# Side-chain swaps in a minibinder against a VOC domain protein

The binder covers a largely hydrophobic surface of a VOC domain-containing protein from the Terrabacteria group. Strands, loops and helices supply its aromatic and aliphatic side chains, with a few glutamates alongside.

Target sequence: MENKFELAHLGINTPDPESALELAKLLSLVFNLNPRHGQKSEFAGEYFECMKSPFLGENGHIAMRTPDLDAAVEELRGKGFAFKMETAAYTEDGKLKNIYLDDEFGGFAIHIMRG

Starting binder, 94 residues: HDDDDDDDDSSSSRRRRRRRMMRNFILLNIFLAFVNAGDPKSIELAAIIIEMMGFDPAVLAELKSKLESGDFQGAIDLAVTNYFAQMEALRAAQ

Structure prediction before any mutation:
């Protein structure tokens, strides 16, 4: 039985908060999306995250969701993927919530979220 | 009996279709980036991406076979062709 993945968002690097806001506004206007302010990012709809400063991934980052993150991590390890354990984030009750793959692929950093 | 409220159903259905098209366009481009990178781990990620794109099982099996055999251009061509077929099918459902 394989774990199911779903696209959460595509992260886009921008140099500063003003650039992130302008890009999110542009994407939202062009594609009829709802903009949203975040702490580290400006969002356009559900799929575009415009980073307020340069972040992981030469070409940006890809976030995937999966219902059982612990199982998905074990499955990917079985396929030879490593994880950046220093990026592991946990829920209040100690469940793994988010973690990055160790390497970049196609110029993208990749992280997987519980959900 | 799936037409209880045509206006709400039609609007919600069109929003879901547009979301699927944008989602799959993004996934197609991620797939292309992974296949273009070409290393074994990127190709495994490409295989995960196509699982998410809603292809017919026979198409998916052929895509995986092409990726496993190193026929990357064939995999790209097949994925792009079927992506556009999906787009046409979604538009025709209007």
């Amino acid at each position: 039985m394989e774990n199911k993945f779903e696209l959460a968002h595509l992260g886009i690097n921008t140099p500063d908060p003003e650039s992130a806001l302008e890009l999110a506004k542009l994407l939202s206007l062009v594609f009829n999306l709802n903009p949203r302010h975040g702490q580290k990012s400006e969002f356009a709809g559900e799929y575009f995250e415009c980073m307020k400063s340069p972040f992981l991934g030469e070409n940006g980052h890809i976030a995937m969701r999966t219902p059982d993150l612990d199982a998905a991590v074990e499955e990917l390890r079985g396929k030879g993927f490593a994880f950046k354990m220093e990026t592991a984030a946990y829920t209040e009750d100690g469940k793994l919530k988010n973690i990055y793959l160790d390497d970049e692929f196609g110029g993208f950093a990749i992280h997987i979220m519980r959900g | 009996h799936d037409d209880d409220d045509d206006d709400d159903d039609s609007s919600s259905s069109r929003r879901r279709r547009r979301r699927r098209m944008m989602r799959n366009f993004i996934l197609l481009n991620i797939f292309l980036a992974f296949v273009n990178a070409g290393d074994p781990k990127s190709i495994e990620l490409a295989a995960i991406i196509i699982e998410m794109m809603g292809f017919d099982p026979a198409v998916l099996a052929e895509l995986k076979s092409k990726l496993e055999s190193g026929d990357f251009q064939g995999a790209i061509d097949l994925a792009v062709t079927n992506y556009f077929a999906q787009m046409e099918a979604l538009r025709a459902a209007q």

All structures and binding effects here are a prediction model's best guesses, and none is measured. Every swap is in the binder, and each round is compared with the parent sequence, the best design up to that point.

## Round 1: Ala33 to Ser, Ile49 to Tyr

Q: Is this pair a predicted upgrade over the parent sequence?

A: No, it's a large downgrade. Ala33 grazes target Gly106 and Phe108, and Ile49 grazes target Met64. The variant cannot be placed reliably, so whether added polarity or added bulk is responsible stays open.

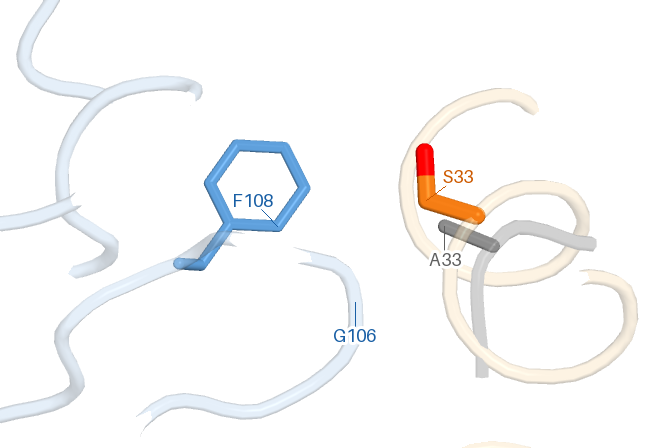
Ala33 to Ser near target Gly106 and Phe108, with the old side chain gray, the new one orange and target residues blue. Only one of the repeated predictions is pictured each time, with dashes for its possible hydrogen bonds; the description keeps to bonds found in a majority of the models.

## Round 2: Arg23 to Leu, Ala37 to Ser

Q: Do these swaps compromise predicted binding?

A: Yes, severely. Leu23 keeps Arg23's contact with target Tyr47 and adds target Leu7, but cannot form the salt bridge to target Glu6. Ser37, like alanine, only skims target Gly106. Losing the bridge may contribute, though neither swap is tested alone.

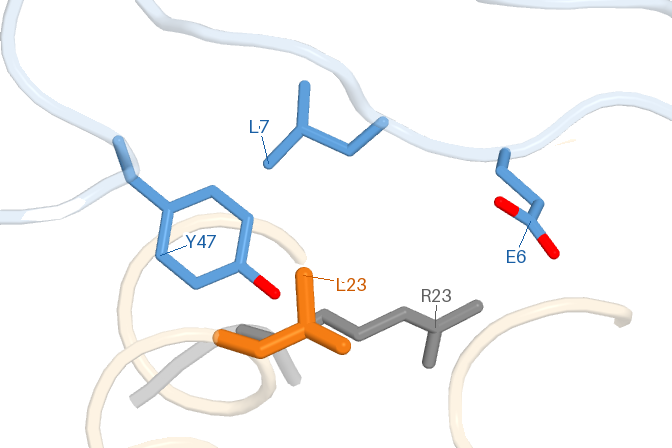
Arg23 to Leu beside target Glu6, Leu7 and Tyr47.

## Round 3: His1 to Asn, Glu44 to Trp

Q: Does this pair improve or worsen modelled binding?

A: It improves it, and both swaps enter the parent sequence. Glu44 meets only target Phe81, whereas Trp44 also reaches target Leu76 and Lys79. Position 1 makes no lasting contact either way. A nonpolar ring plausibly suits this greasy patch better than a carboxylate, although the pairing leaves credit unproven.

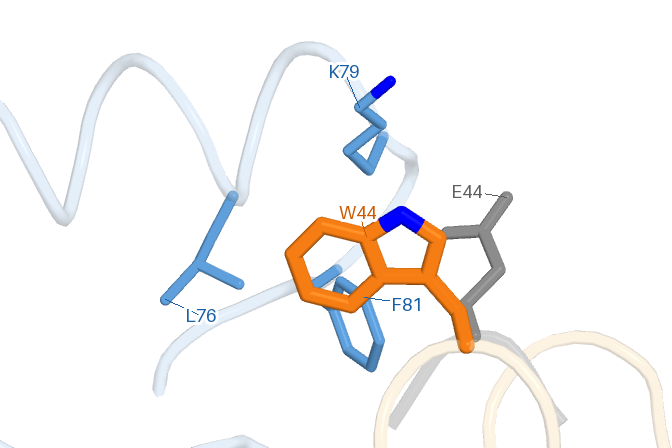
Glu44 to Trp with target Leu76, Lys79 and Phe81.

## Round 4: Lys41 to Trp, Trp44 to His

Q: How do these swaps alter predicted recognition of the target?

A: Recognition worsens sharply, with no dependable binding arrangement. In the parent sequence, Lys41 hydrogen-bonds to the target's Gly80 backbone and lies along its Phe81 and Phe105. Tryptophan may not reproduce that reach, while histidine offers less nonpolar surface at 44.

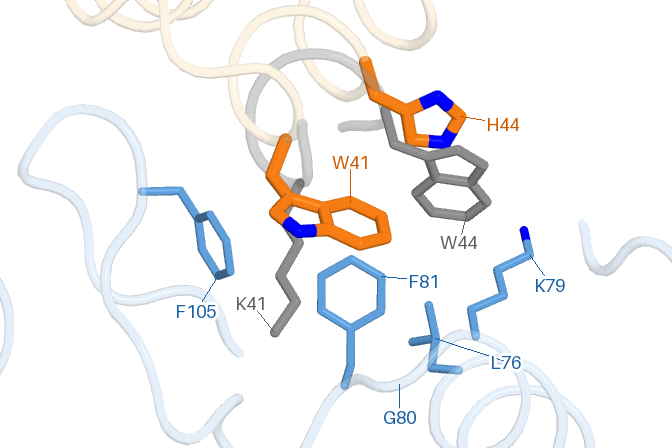
Lys41 to Trp and Trp44 to His near target Leu76, Lys79, Gly80, Phe81 and Phe105.

## Round 5: Asp39 to Glu, Leu45 to Met

Q: Are these swaps an upgrade for predicted binding?

A: No, they are a steep downgrade. Asp39 brushes target Phe105, while Leu45 nestles against target Phe81 and Phe105. Both swaps preserve chemical character, yet the model finds no convincing complex, so shape may matter here.

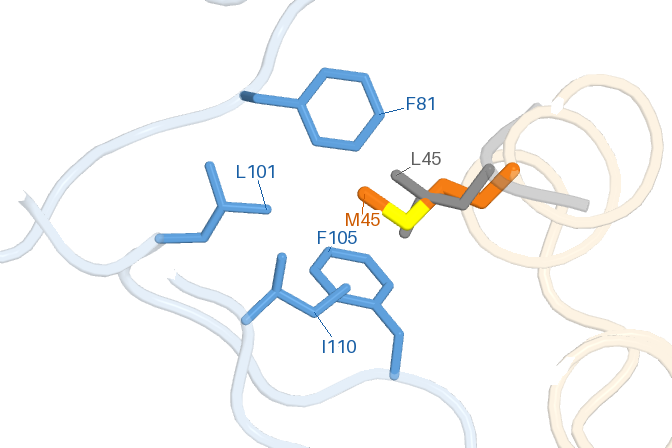
Leu45 to Met among target Phe81, Leu101, Phe105 and Ile110.

## Round 6: Trp44 to Ile

Q: Does Trp44 to Ile compromise expected binding?

A: No, it's an improvement, and Ile44 is carried forward. It keeps target Phe81 but gives up target Leu76 and Lys79. Meanwhile binder Leu45 gains target Ile110, and binder Ala33 eases off target Phe108. A compact hydrophobic side chain may let the helix seat better, even while touching less itself.

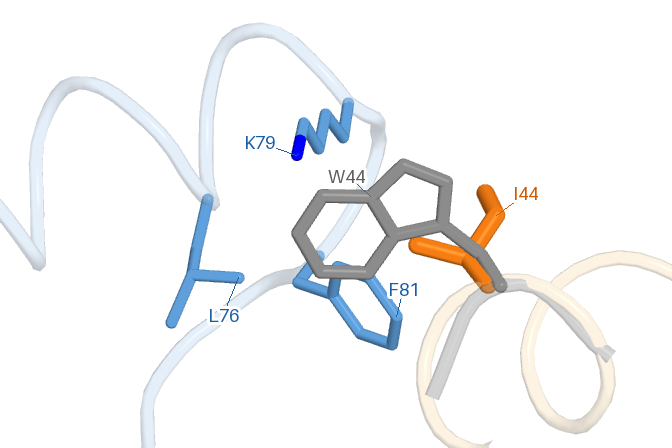
Trp44 to Ile beside target Leu76, Lys79 and Phe81.

## Round 7: Met52 to Gln

Q: Does Met52 to Gln improve or worsen predicted binding?

A: Neither; it looks neutral, so Met52 stays. Glutamine retains methionine's contacts with target Phe5, Glu6 and Met64 and adds a hydrogen bond to the target's Leu7 backbone. The cost of taking an amide out of water may offset that bond.

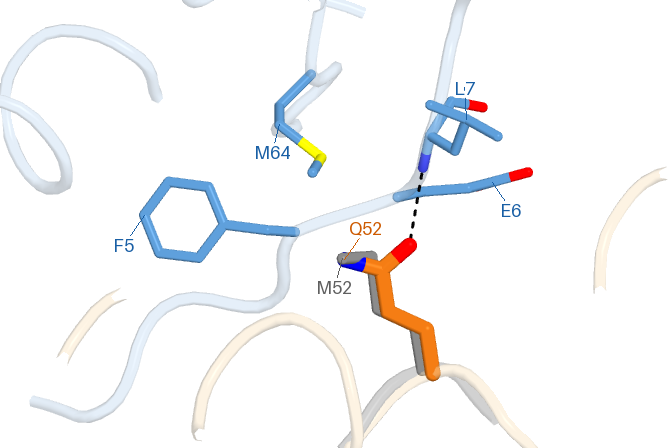
Met52 to Gln with target Phe5, Glu6, Leu7 and Met64.

## Round 8: Arg19 to Lys, Ile26 to Met, Leu45 to Val, Ile48 to Tyr

Q: How does this set alter modelled recognition?

A: Recognition becomes far worse, and the binder's position is uncertain. The set disturbs Arg19's salt bridge to target Glu46, Ile26's seat among target Leu7, Leu10, Tyr47 and Phe48, Leu45's aromatic contacts, and Ile48's contact with target Phe5. No single swap can be blamed.

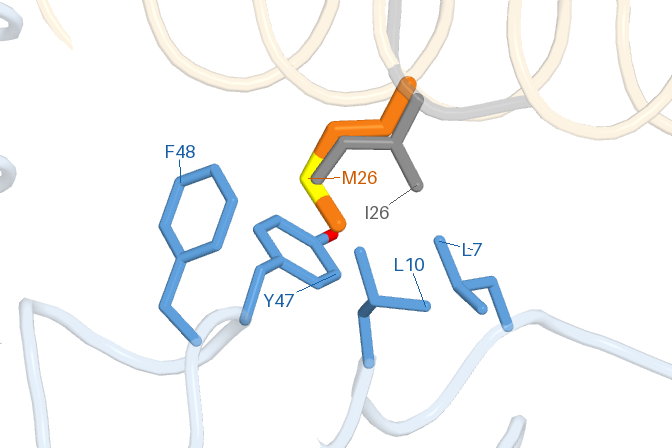
Ile26 to Met among target Leu7, Leu10, Tyr47 and Phe48.

## Round 9: Arg19 to Met, Ile26 to Pro, Ile44 to Val, Glu51 to Leu

Q: Is this combination a predicted upgrade?

A: No, it's a major downgrade, without a credible docked structure. Leu51 removes a negative charge near target Glu2, but Met19 cannot bridge to target Glu46, and Val44 offers target Phe81 less surface. Proline, lacking a backbone NH, may also distort the first helix.

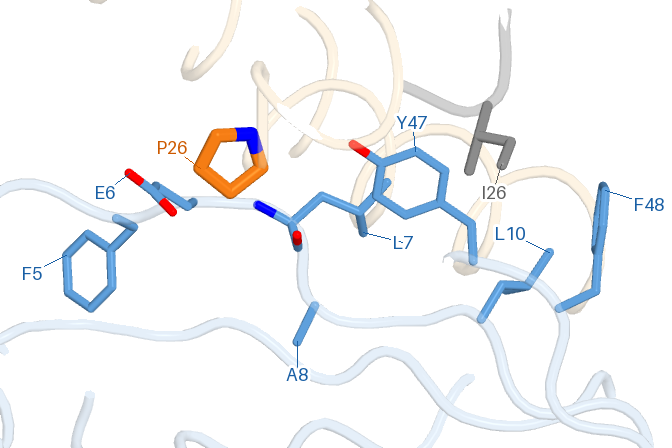
Ile26 to Pro, laid onto the earlier design's pose, near target Leu7, Leu10, Tyr47 and Phe48.

## Round 10: Arg18 to His, Met22 to Val, Ala37 to Val, Met52 to Gln

Q: Does this set compromise predicted binding?

A: No, it's an improvement, and all four swaps are kept. Arg18 has no stable partner, but His18 hydrogen-bonds to the backbone of target Phe31 and Asn32. Val22 only grazes target Phe31 and Phe48, which Met22 presses against, and binder Phe25 now meets that Phe31. Val37 still skims target Gly106. Gln52 again bonds to the target's Leu7 backbone, while binder Ile48 takes over its contact with target Met64.

Since Gln52 alone is neutral, the gain probably needs some of the other swaps, with His18 an unproven candidate.

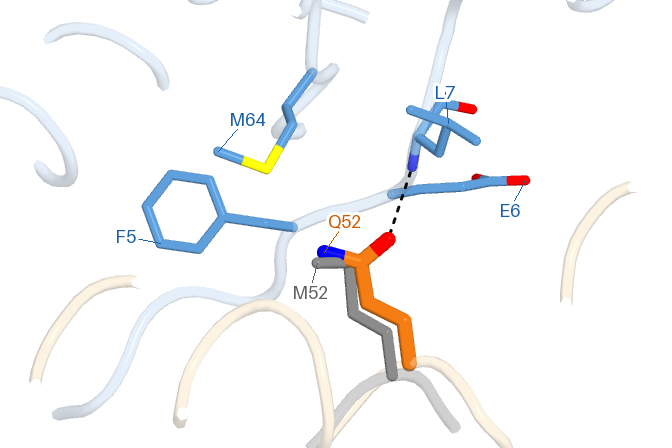
Met52 to Gln near target Phe5, Glu6, Leu7 and Met64.

## Round 11: His18 to Arg, Leu27 to Arg, Leu45 to Val, Gln52 to Leu

Q: Do these swaps improve or worsen computed binding?

A: They worsen it greatly, leaving no trustworthy placement. His18 and Gln52, which both bond to the target backbone, are gone. Arginine puts a charge where Leu27 meets target Leu7, and valine shortens the side chain facing target Phe81, Phe105 and Ile110. Any of these could hurt.

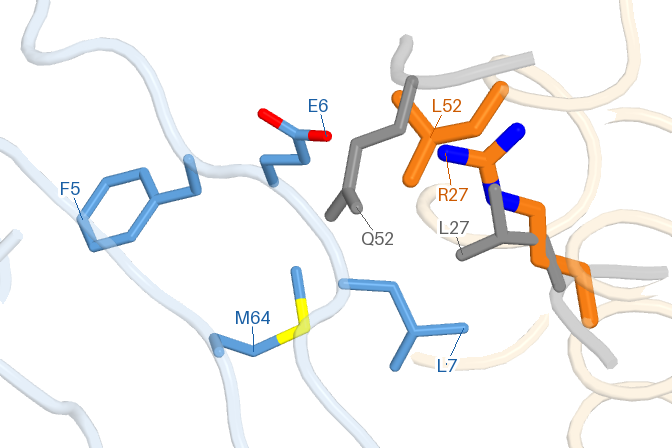
Gln52 to Leu and Leu27 to Arg near target Phe5, Glu6, Leu7 and Met64.

## Round 12: Met87 to Gln

Q: How does Met87 to Gln alter predicted recognition?

A: Recognition is essentially unchanged, and Met87 stays. Neither side chain at this position in the fourth helix engages the target, which likely explains the indifference.

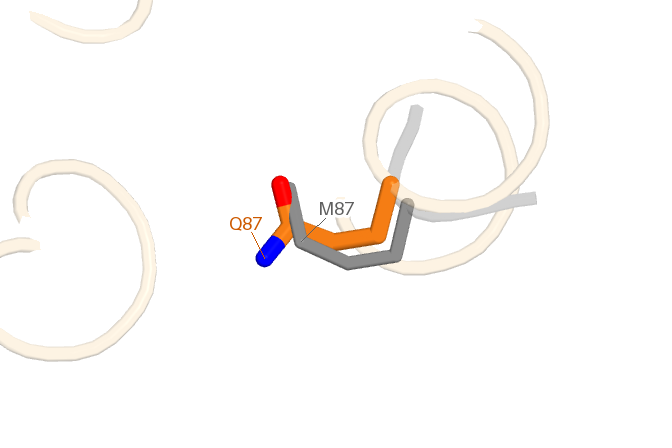
Met87 to Gln, with no target residue close enough to draw.

## Round 13: Phe25 to Leu, Leu27 to Ile, Ile44 to Lys, Gln52 to Arg

Q: Is this set an upgrade for expected binding?

A: No, it's a large downgrade, and no clear complex emerges. Phe25 and Leu27, which meet target Phe31 and Leu7 respectively, are reshaped. Lys44 could repel target Lys79, which Ile44 now touches, and Arg52 may be too long for glutamine's backbone bond. These causes cannot be separated.

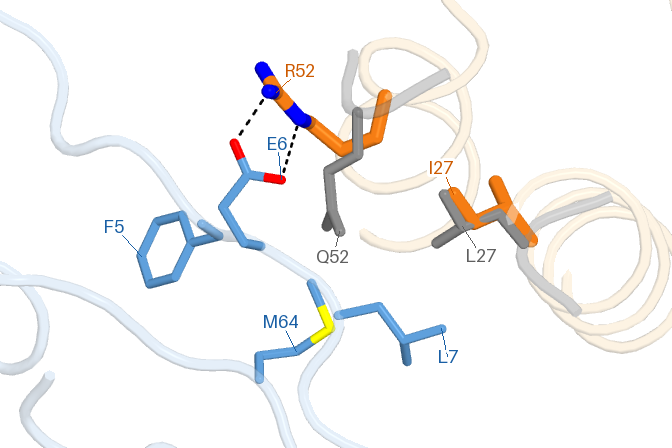
Gln52 to Arg and Leu27 to Ile near target Phe5, Glu6, Leu7 and Met64.

## Round 14: Ile30 to Leu

Q: Does Ile30 to Leu compromise modelled binding?

A: No, it roughly matches the parent sequence, which keeps Ile30. Both isomers on the first helix contact target Ile62. Leucine adds target Phe108, but binder Phe34 loses target Ile110, apparently an even trade.

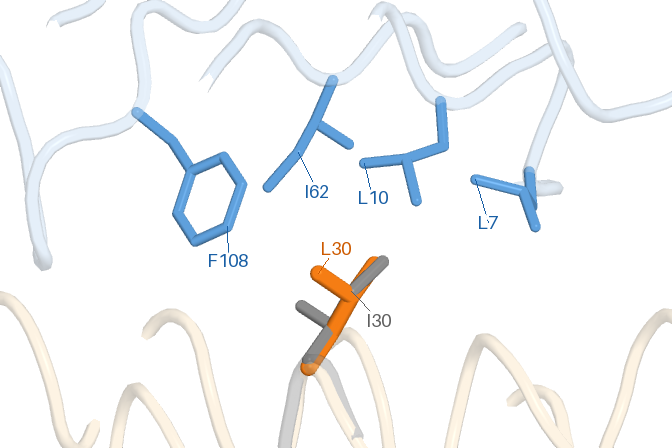
Ile30 to Leu among target Leu7, Leu10, Ile62 and Phe108.

## Round 15: Gln94 to Asn

Q: Does Gln94 to Asn improve or worsen predicted binding?

A: Neither; it looks neutral and is not kept. This shortens the binder's last side chain, and neither amide holds any contact with the target.

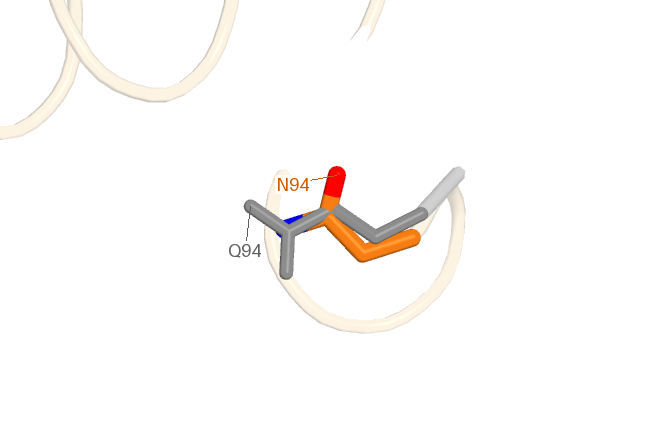
Gln94 to Asn, with no target residue near enough to show.

## Round 16: Arg23 to Ile, Phe25 to Leu

Q: How does this pair alter computed recognition?

A: Recognition worsens greatly. Position 23 still meets target Tyr47, and position 25 still meets target Phe31. Arg23 already lacks its salt bridge in this parent sequence, so that cannot be the explanation. Despite some new contacts elsewhere, binder His18, Arg19 and Ile26 lose target Asn32, Glu46 and Tyr47 respectively, suggesting that the first helix sits less well.

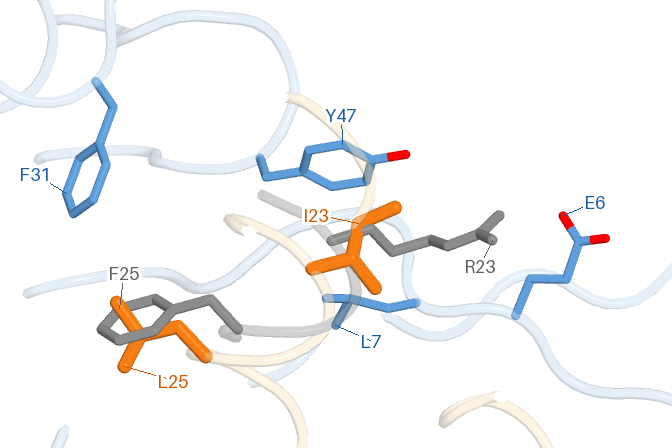
Arg23 to Ile and Phe25 to Leu with target Glu6, Leu7, Phe31 and Tyr47.

## Round 17: Arg20 to Ser, Ala33 to Ile

Q: Is this pair a predicted upgrade?

A: No, it's a sideways move, and neither swap is kept. Position 20 stays out of contact. Ala33 brushes target Phe108, whereas Ile33 rests against target Gly106, and binder Lys41 gains a salt bridge to target Asp103. The contacts don't explain the lack of benefit, but position 33 seems to tolerate nonpolar bulk.

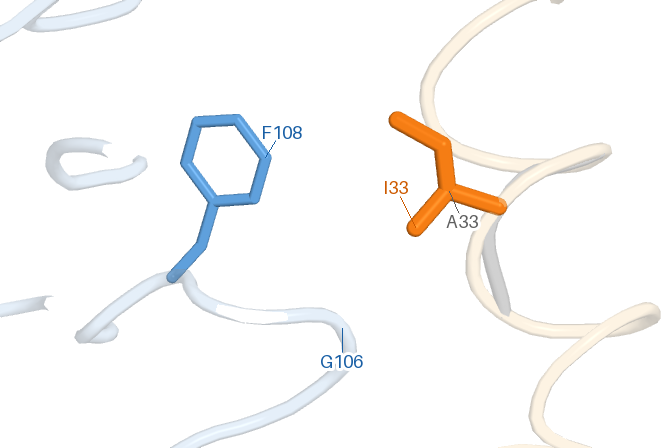
Ala33 to Ile beside target Gly106 and Phe108.

## Round 18: Ile26 to Gln

Q: Does Ile26 to Gln compromise predicted binding?

A: Yes, badly. Gln26 keeps target Leu7, Tyr47 and Phe48 but loses target Leu10. It hydrogen-bonds to the target's Tyr47 backbone, and binder Arg23 gains a bond to the target's Leu7 backbone. These apparently cannot repay placing an amide in a hydrophobic cluster. Methionine and proline here also belong to poor variants, so isoleucine's shape may matter too.

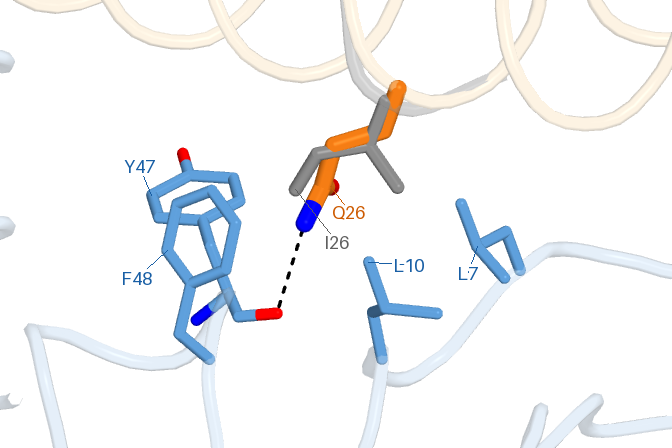
Ile26 to Gln among target Leu7, Leu10, Tyr47 and Phe48.

## Round 19: Arg19 to Gln, Arg23 to Met, Val37 to Asn, Glu51 to Arg

Q: Does this set improve or worsen expected binding?

A: It worsens it. Arg51 turns a like-charge encounter with target Glu2 into a salt bridge, Asn37 sits closer to target Gly106, and Met23 keeps target Tyr47. However, Gln19 only grazes target Glu46 and Tyr47, where Arg19 lies snugly, and binder Ile48 cedes target Met64 to binder Ile49. The losses may outweigh the new bridge, though no swap is isolated.

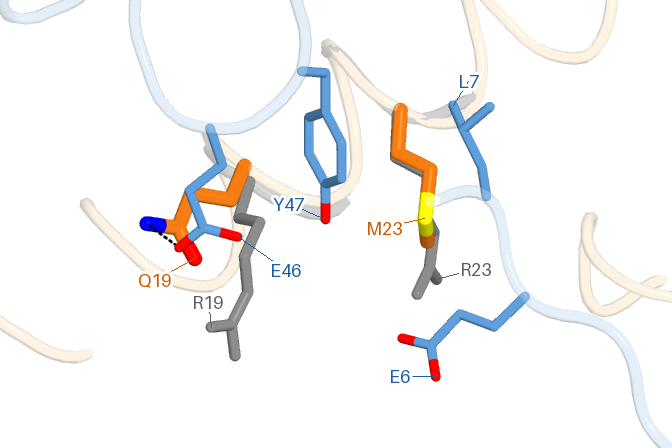
Arg19 to Gln and Arg23 to Met with target Glu6, Leu7, Glu46 and Tyr47.

## The final design

The best design comes from round 10 and carries His1 to Asn, Arg18 to His, Met22 to Val, Ala37 to Val, Glu44 to Ile and Met52 to Gln. It is predicted to bind far better than the start, with a confidently modelled interface.

Final sequence: NDDDDDDDDSSSSRRRRHRRMVRNFILLNIFLAFVNVGDPKSIILAAIIIEQMGFDPAVLAELKSKLESGDFQGAIDLAVTNYFAQMEALRAAQ

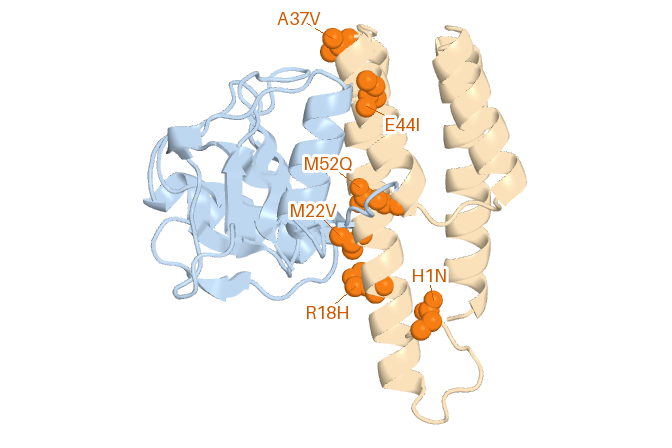
The whole final complex, with the target pale blue, the binder pale orange and side chains that differ from the start as orange spheres.

## What this target wants

The predictions favor a hydrophobic face built from the binder's first two helices. On the first, Ile26 sits among target Leu7, Leu10, Tyr47 and Phe48, flanked by binder Phe25 and Leu27. Position 30 accepts isoleucine or leucine against target Ile62, and binder Phe34 covers target Ile62, Phe105 and Ile110. On the second, isoleucine beats tryptophan at 44 beside target Phe81, while binder Leu45 and Ile48 continue the aliphatic surface.

Around that face, the favored design uses polar side chains that reach the target backbone: His18, Lys41 and Gln52, although methionine does as well at 52 when compared directly. It also keeps Arg19 and Arg23 along target Tyr47.

The clearest thing to avoid is a polar amide at binder position 26. Replacing binder Arg19, Arg23, Phe25, Leu27 or Leu45 also looks risky, though that evidence comes only from combined swaps. Changes at the distant positions 87 and 94 offer no predicted gain, and an extra hydrogen bond or salt bridge does not guarantee one.